# Mutations in a nanobody against a Bacteroidales DUF4248 protein

The starting design was a nanobody (VHH) that could not be placed with confidence on its target, a DUF4248 domain-containing protein from Bacteroidales. All structures and outcomes described here were computed, and none was tested by experiment.

Target sequence: MKNVIFKTRAYGWQELAILYAPDLTPESAAKRLTAWVNVNPALPQALKVVGWRKGQRVLTPLQVKTIVDYIGEP

Starting nanobody: EVQLVESGGGLVQAGGSLRLSCAASGFTVSHYRVGWYRQAPGKQRVVVASINIAGRTKYPDSVKGRFTISRDNAKNTVYLQMNSLKPEDTAVYYCAKGTTPTYEFDHWGQGTQVTVSS

Predicted structure:
């Protein structure tokens, strides 16, 4: 049994989403992550401050950290 | 509009258990970080449990293994199960809703008193 520690690095949107929802298809996981990001209006604003753009497929480490700070680690 | 109402506090003997409830209205509990805080007389309010949007929970070492935060989305309610209670757990317990990780929670309930006798 391995205790996996989440590392803050660049991730693809689907890649990050699957970490949060490993039992879903990549498409379904991505939709869920998008819903979580958009449920709280402060998070899209924080992502915009760190350069995030709607439809972005790959996230910088700072953008990943921003998401994790609001939603929590996978 | 946003309201958080704590209940379930009371007097309990050391070693006992208590479950606190936080009934929320004006927001959906699963869409925000929600936490339980406590404040003993003359002390600062400190976190004792939190649950984030993804459902991940966090606890300080002082309560880890004894306290459990959970939520019931159908009832829009957050719970704090407190086991193995100690006199030092005596405090007013608050439920709180947050929107950012770096700032304090933006809404608080009125609090519920928990008193643990030795």
């Amino acid at each position: 049994m391995k205790n996996v520690i989440f590392k803050t690095r660049a991730y693809g949107w689907q890649e990050l989403a699957i970490l949060y929802a490993p039992d879903l298809t990549p498409e379904s996981a991505a939709k869920r992550l998008t819903a979580w990001v958009n449920v709280n209006p402060a998070l899209p604003q924080a992502l915009k401050v760190v350069g995030w753009r709607k439809g972005q497929r790959v996230l910088t480490p700072l953008q990943v950290k921003t998401i994790v700070d609001y939603i929590g680690e996978p | 509009e946003v309201q958080l109402v704590e209940s379930g506090g009371g007097l309990v003997q050391a070693g006992g258990s208590l479950r606190l409830s936080c009934a929320a209205s004006g927001f959906t509990v699963s869409h925000y970080r929600v936490g339980w805080y406590r404040q003993a007389p003359g002390k600062q309010r400190v976190v004792v449990a939190s649950i984030n949007i993804a459902g991940r929970t966090k606890y300080p070492d002082s309560v880890k293994g004894r306290f459990t935060i959970s939520r019931d989305n159908a009832k829009n309610t957050v719970y704090l199960q407190m086991n193995s209670l100690k006199p030092e757990d005596t405090a007013v317990y608050y439920c709180a809703k947050g929107t950012t990780p770096t700032y304090e929670f933006d809404h608080w309930g009125q609090g519920t008193q928990v008193t643990v006798s030795s």

Residues are numbered sequentially along each chain, without an antibody numbering scheme. Each step mutated the best nanobody so far, called the parent, and was compared with it.

## Step 1: R56S, T100I and P101T

Combining R56S in CDR2 with T100I and P101T in CDR3 gave a design that ranked worse. The mutations removed a positive charge and a backbone constraint, but neither design had a reliable pose from which to read a cause.

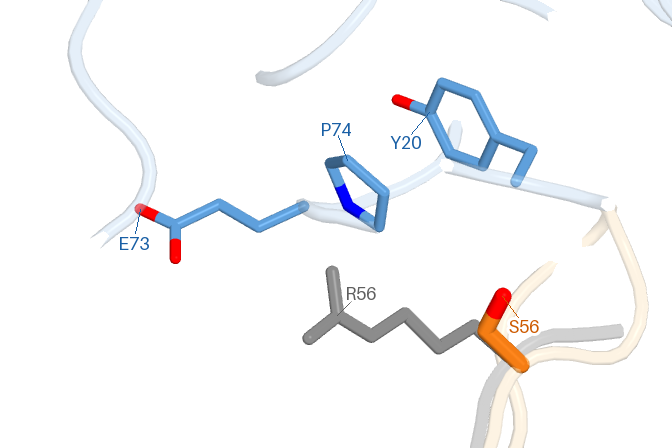
R56S near target Y20, E73 and P74, with the old binder laid onto the new pose (old side chain gray, new one orange, target residues blue). Here and below, any dashes link polar atoms that lie close in one sampled model; some don't hold up in repeat predictions, and the text doesn't count them.

## Step 2: N52F, R56H and P101R

The calculation disfavored N52F and R56H in CDR2 together with P101R in CDR3. Placement on the target remained uncertain, so no contact could account for the decline.

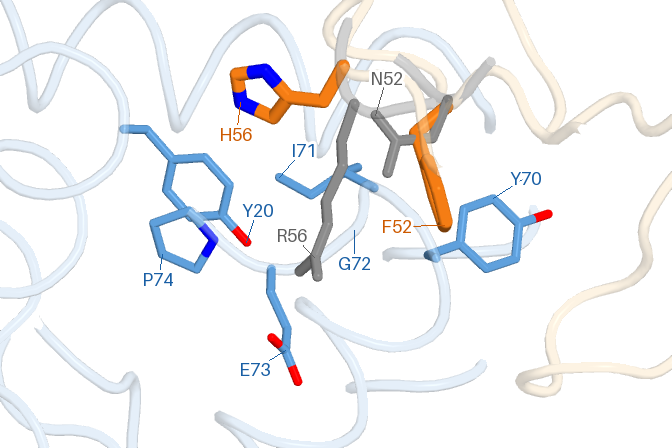
N52F and R56H beside target Y20 and the stretch from Y70 to P74.

## Step 3: I53Y, A54F and T99I

I53Y and A54F in CDR2, with T99I in CDR3, were predicted to be damaging. The added aromatic and aliphatic bulk produced no dependable pose, and the starting design remained the parent.

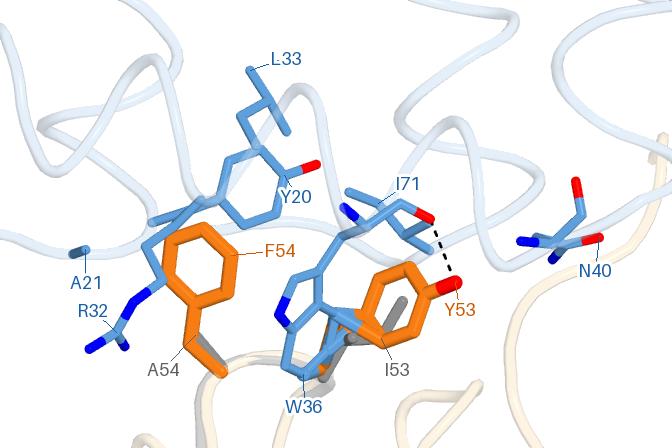
I53Y and A54F near target Y20, W36, N40 and I71, with the old binder superimposed on the new pose.

## Step 4: E104N

The single CDR3 mutation E104N ranked better and was carried forward. The nanobody now had a defined pose, with CDR2 lying along the target's C-terminal residues, I71 to P74. Binder N104 itself made no persistent contact, so direct interactions did not explain the gain. Removing a negative charge may have eased the approach to a site containing the acidic target residues D69 and E73.

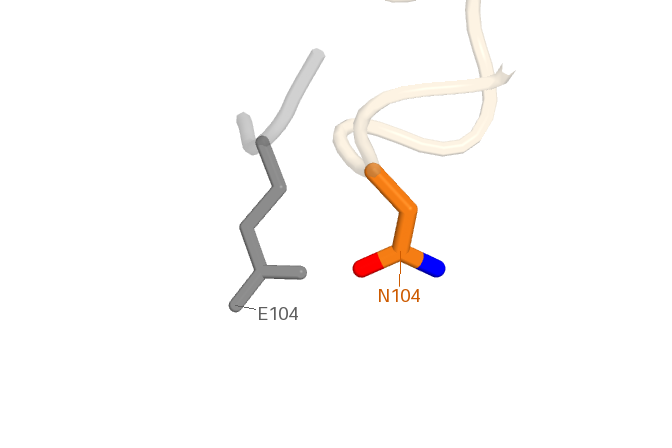
E104N, with the old binder laid onto the new pose and no target residue near enough to draw.

## Step 5: N52T and I53G

The CDR2 pair N52T and I53G ranked far worse. In the parent, N52 rested on target G72 and hydrogen-bonded to the backbone of target E73. Binder I53 lay against target W36 and I71 and shared a main-chain hydrogen bond with the latter. The variant could no longer be placed reliably. Glycine offers no side chain for packing and loosens the backbone, while threonine has a shorter polar reach than asparagine, so either mutation could have contributed.

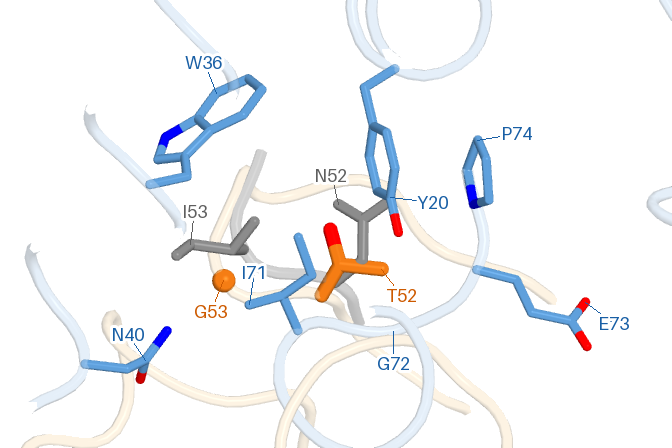
N52T and I53G near target W36 and I71 to P74, with the variant laid onto the parent's pose.

## Step 6: G98S, T99S and Y103V

Three CDR3 mutations, G98S, T99S and Y103V, were together disfavored. The parent's G98 grazed target D69 and Y70, its T99 made a main-chain hydrogen bond with target D69, and its Y103 had no lasting contact. The variant's pose was uncertain. Since serine can make the same backbone bond as threonine, a change in loop shape was one plausible cause.

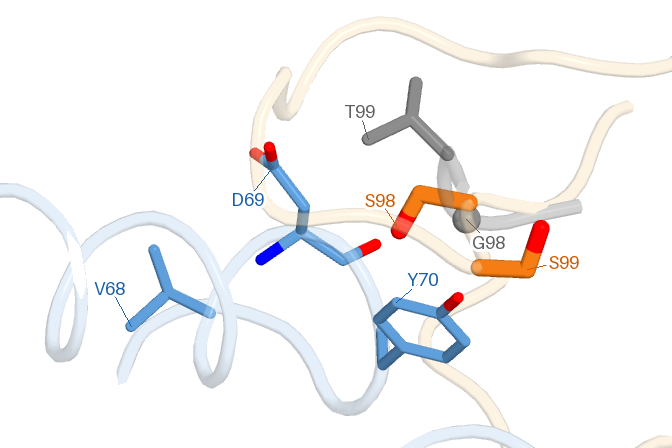
G98S and T99S beside target V68, D69 and Y70, with the variant superimposed on the parent's pose.

## Step 7: R56V

On its own, R56V in CDR2 was predicted to be severely damaging. The arginine had leaned on target P74, the last residue of the chain, and with valine no reliable pose remained. Arginine's long aliphatic stem can lie across a proline ring, which a short, branched side chain probably could not reach.

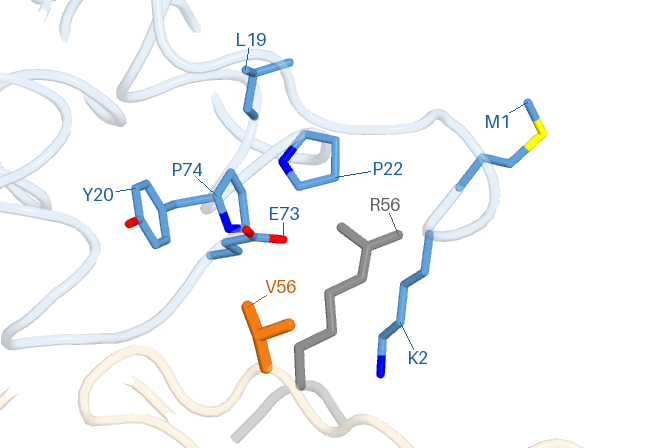
R56V among target residues including K2, Y20, P22, E73 and P74.

## Step 8: N52F, I53F and T99H

The calculation strongly disfavored the combination of N52F, I53F and T99H. All three parent residues had hydrogen-bonded to the target backbone, at E73, I71 and D69 respectively, whereas the variant had no well-defined placement. Rings may have been too bulky where the chains ran so close, and phenylalanine lacks asparagine's polar amide, but the effects were not separated.

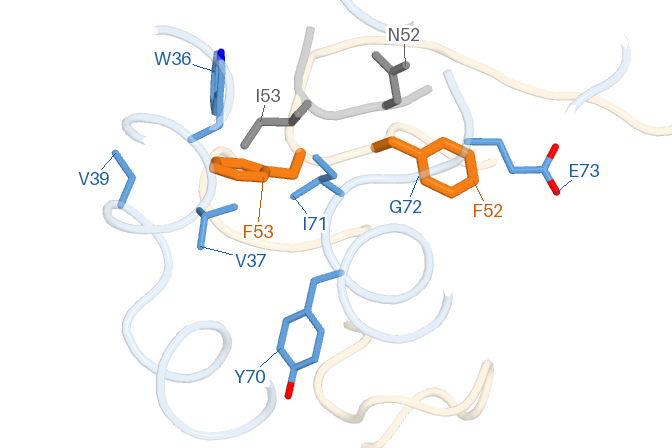
N52F and I53F near target W36, V39 and Y70 to E73.

## Step 9: H31L and K58I

With H31L in CDR1 and K58I in CDR2, the design ranked worse. Binder L31 kept the histidine's contact with target V39 but lost its backbone hydrogen bond to target N40. Binder K58 had formed a salt bridge with target E73 and a hydrogen bond to the backbone of target P74, whereas isoleucine only brushed E73. Elsewhere, binder Y32 lost its packing against target Y70, and binder R33 its hydrogen bond to the target D69 backbone. Losing the charge pair was a likely contributor, although it was not tested alone.

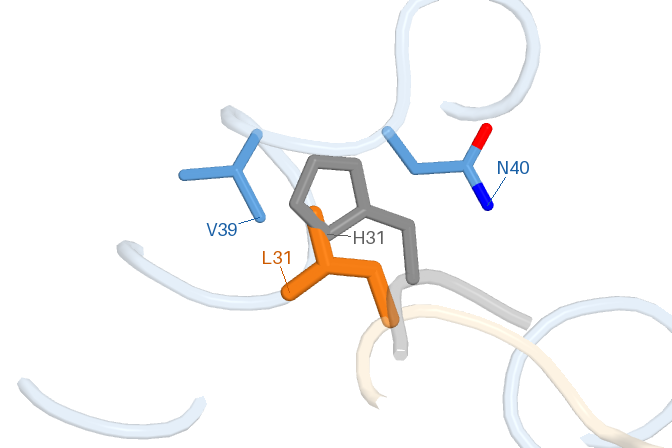
H31L beside target V39 and N40.

## Step 10: H31Y, T99P and T100I

H31Y, T99P and T100I together ranked far better, and all three joined E104N in the parent. Binder Y31 still met target V39, though without the backbone bond to target N40. Binder P99 packed against target D69 and Y70 in place of threonine's main-chain bond to D69. Binder I100 only skimmed target D69, where threonine had lightly touched both D69 and Y70. The hydrogen bond from binder R33 also moved along the target backbone from D69 to V68. Proline may have stiffened CDR3 while adding a nonpolar surface, but this step could not assign the gain to one mutation.

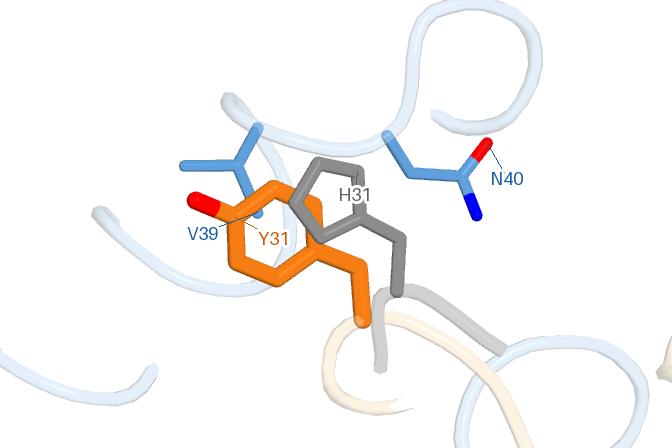
H31Y beside target V39 and N40.

## Step 11: A54P and P99T

Pairing A54P in CDR2 with the reversion P99T was strongly disfavored. Binder A54 had touched only target W36, while P54 reached target Y20 and I71 as well. However, the pose changed, and binder T99 kept none of the proline's contacts with target D69 and Y70. The wider packing in CDR2 apparently did not make up for what was lost.

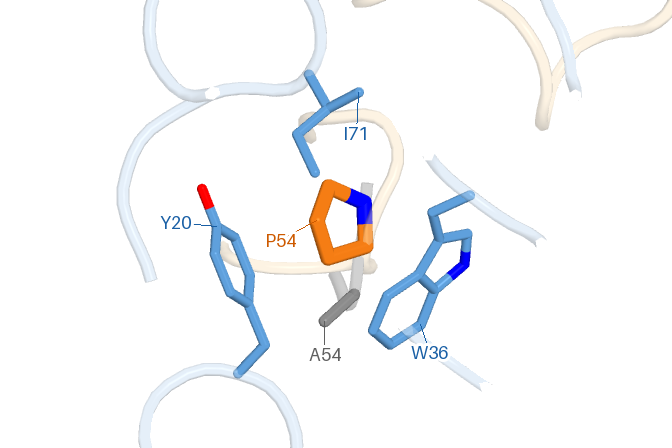
A54P with target Y20, W36 and I71.

## Step 12: R33Y and I53N

R33Y in CDR1 and I53N in CDR2 were predicted to be advantageous, and both were retained. Binder Y33 lost arginine's hydrogen bond to the target V68 backbone, but kept the main-chain bond with target Y70 and the packing against target I71 and G72. Binder N53, like isoleucine, contacted target W36 and I71 and paired with the I71 backbone. No new contact at either position explained the improvement, although both backbone pairings survived a marked change in side-chain chemistry.

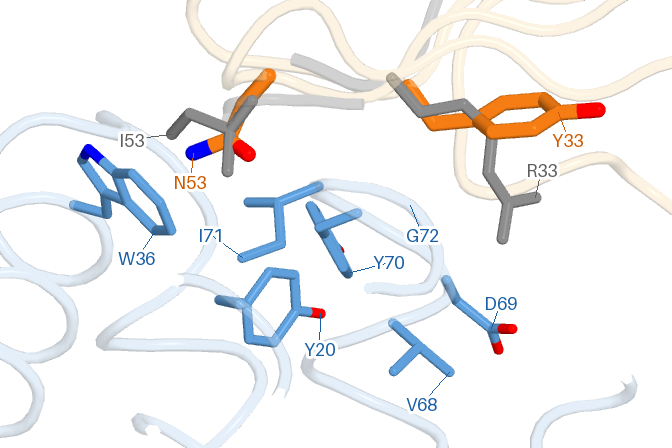
R33Y and I53N near target Y20, W36 and V68 to G72.

## Step 13: Y31S

The CDR1 mutation Y31S ranked far worse. In this parent, Y31 lay against target V39 and made a backbone hydrogen bond to target N40. With serine, the pose became unreliable. Serine keeps a hydroxyl but has no ring, which suggested that the large packing surface was what mattered.

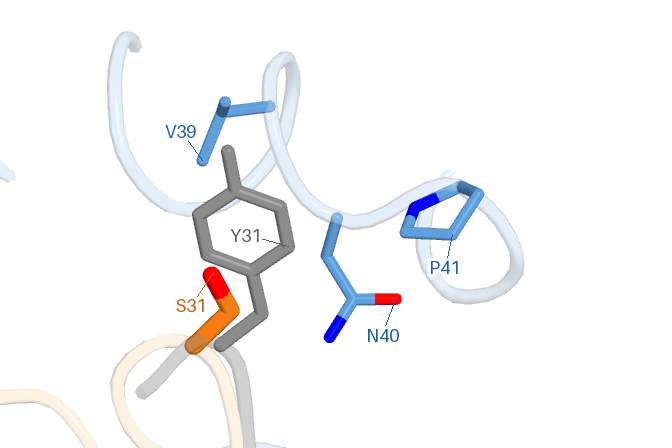
Y31S near target V39, N40 and P41, with the variant laid onto the parent's pose.

## Step 14: Y31L

Y31L was predicted to be highly damaging. The tyrosine's contacts with target V39 and N40 gave way to an uncertain placement. Hydrophobicity alone therefore seemed insufficient, and a flat ring, whether tyrosine or the earlier histidine, appeared to suit this position better.

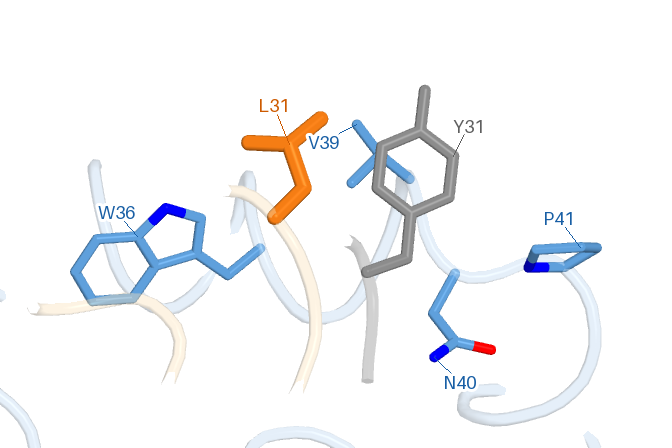
Y31L with target W36, V39, N40 and P41.

## Step 15: P99T

Tested alone, the CDR3 reversion P99T was heavily disfavored by the calculation. Proline had sat against target D69 and Y70, and the threonine variant could not be confidently positioned. This isolated the importance of binder P99 in this parent, probably through packing, loop rigidity or both, and supported a role for it in steps 10 and 11.

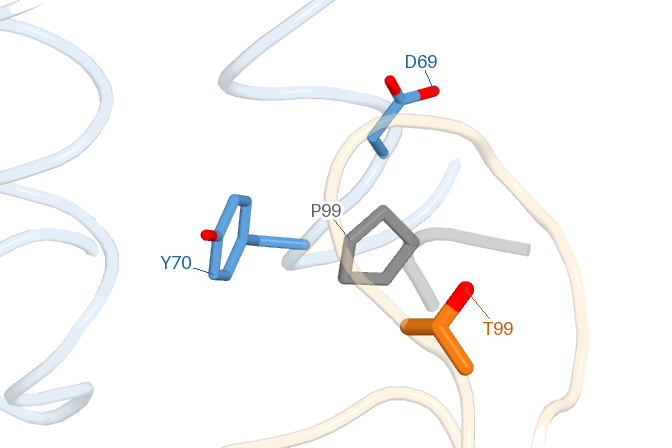
P99T beside target D69 and Y70.

## Step 16: Y59F

Y59F in CDR2 was predicted to be tolerated, ranking about level with the parent. Neither residue made a sustained target contact, consistent with a dispensable hydroxyl. The parent was kept.

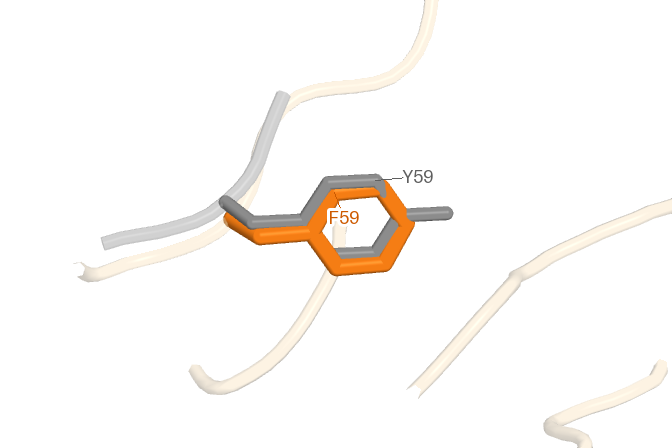
Y59F, with no target residue close enough to draw.

## The resulting design and the target's preferences

The best design was that of step 12, carrying H31Y, R33Y, I53N, T99P, T100I and E104N. It ranked far better than the start and had a confidently predicted interface.

Final nanobody: EVQLVESGGGLVQAGGSLRLSCAASGFTVSYYYVGWYRQAPGKQRVVVASINNAGRTKYPDSVKGRFTISRDNAKNTVYLQMNSLKPEDTAVYYCAKGPIPTYNFDHWGQGTQVTVSS

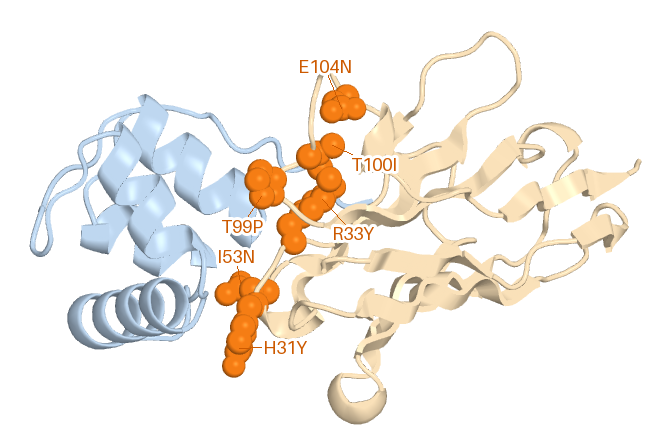
The whole final complex, with the target pale blue, the binder pale orange and side chains that differ from the start shown as orange spheres.

The predictions favored a binder that paired its backbone with the target's C-terminal stretch, through binder positions 33 and 53 against target Y70 and I71. Tyrosine and asparagine were the preferred combination there. Toward the end of the target chain, the favored binder kept a small polar N52 at target G72 and E73, a long R56 against target P74, and a positive K58 opposite target E73. Of these three, only position 56 was tested alone.

Packing completed the modelled interface. The binder presented an aromatic ring at position 31 to target V39, Y32 to target N40 and Y70, a small A54 to target W36, and a proline at position 99 to target D69 and Y70. Away from direct contact, neutral asparagine was preferred to glutamate at binder position 104.

The calculation argued most clearly against serine or leucine at binder position 31, valine at 56 and a return to threonine at 99. Threonine at 52, glycine at 53, aromatic residues at 52 to 54, proline at 54 and isoleucine at 58 appeared only in disfavored combinations, so the case for avoiding each was less certain.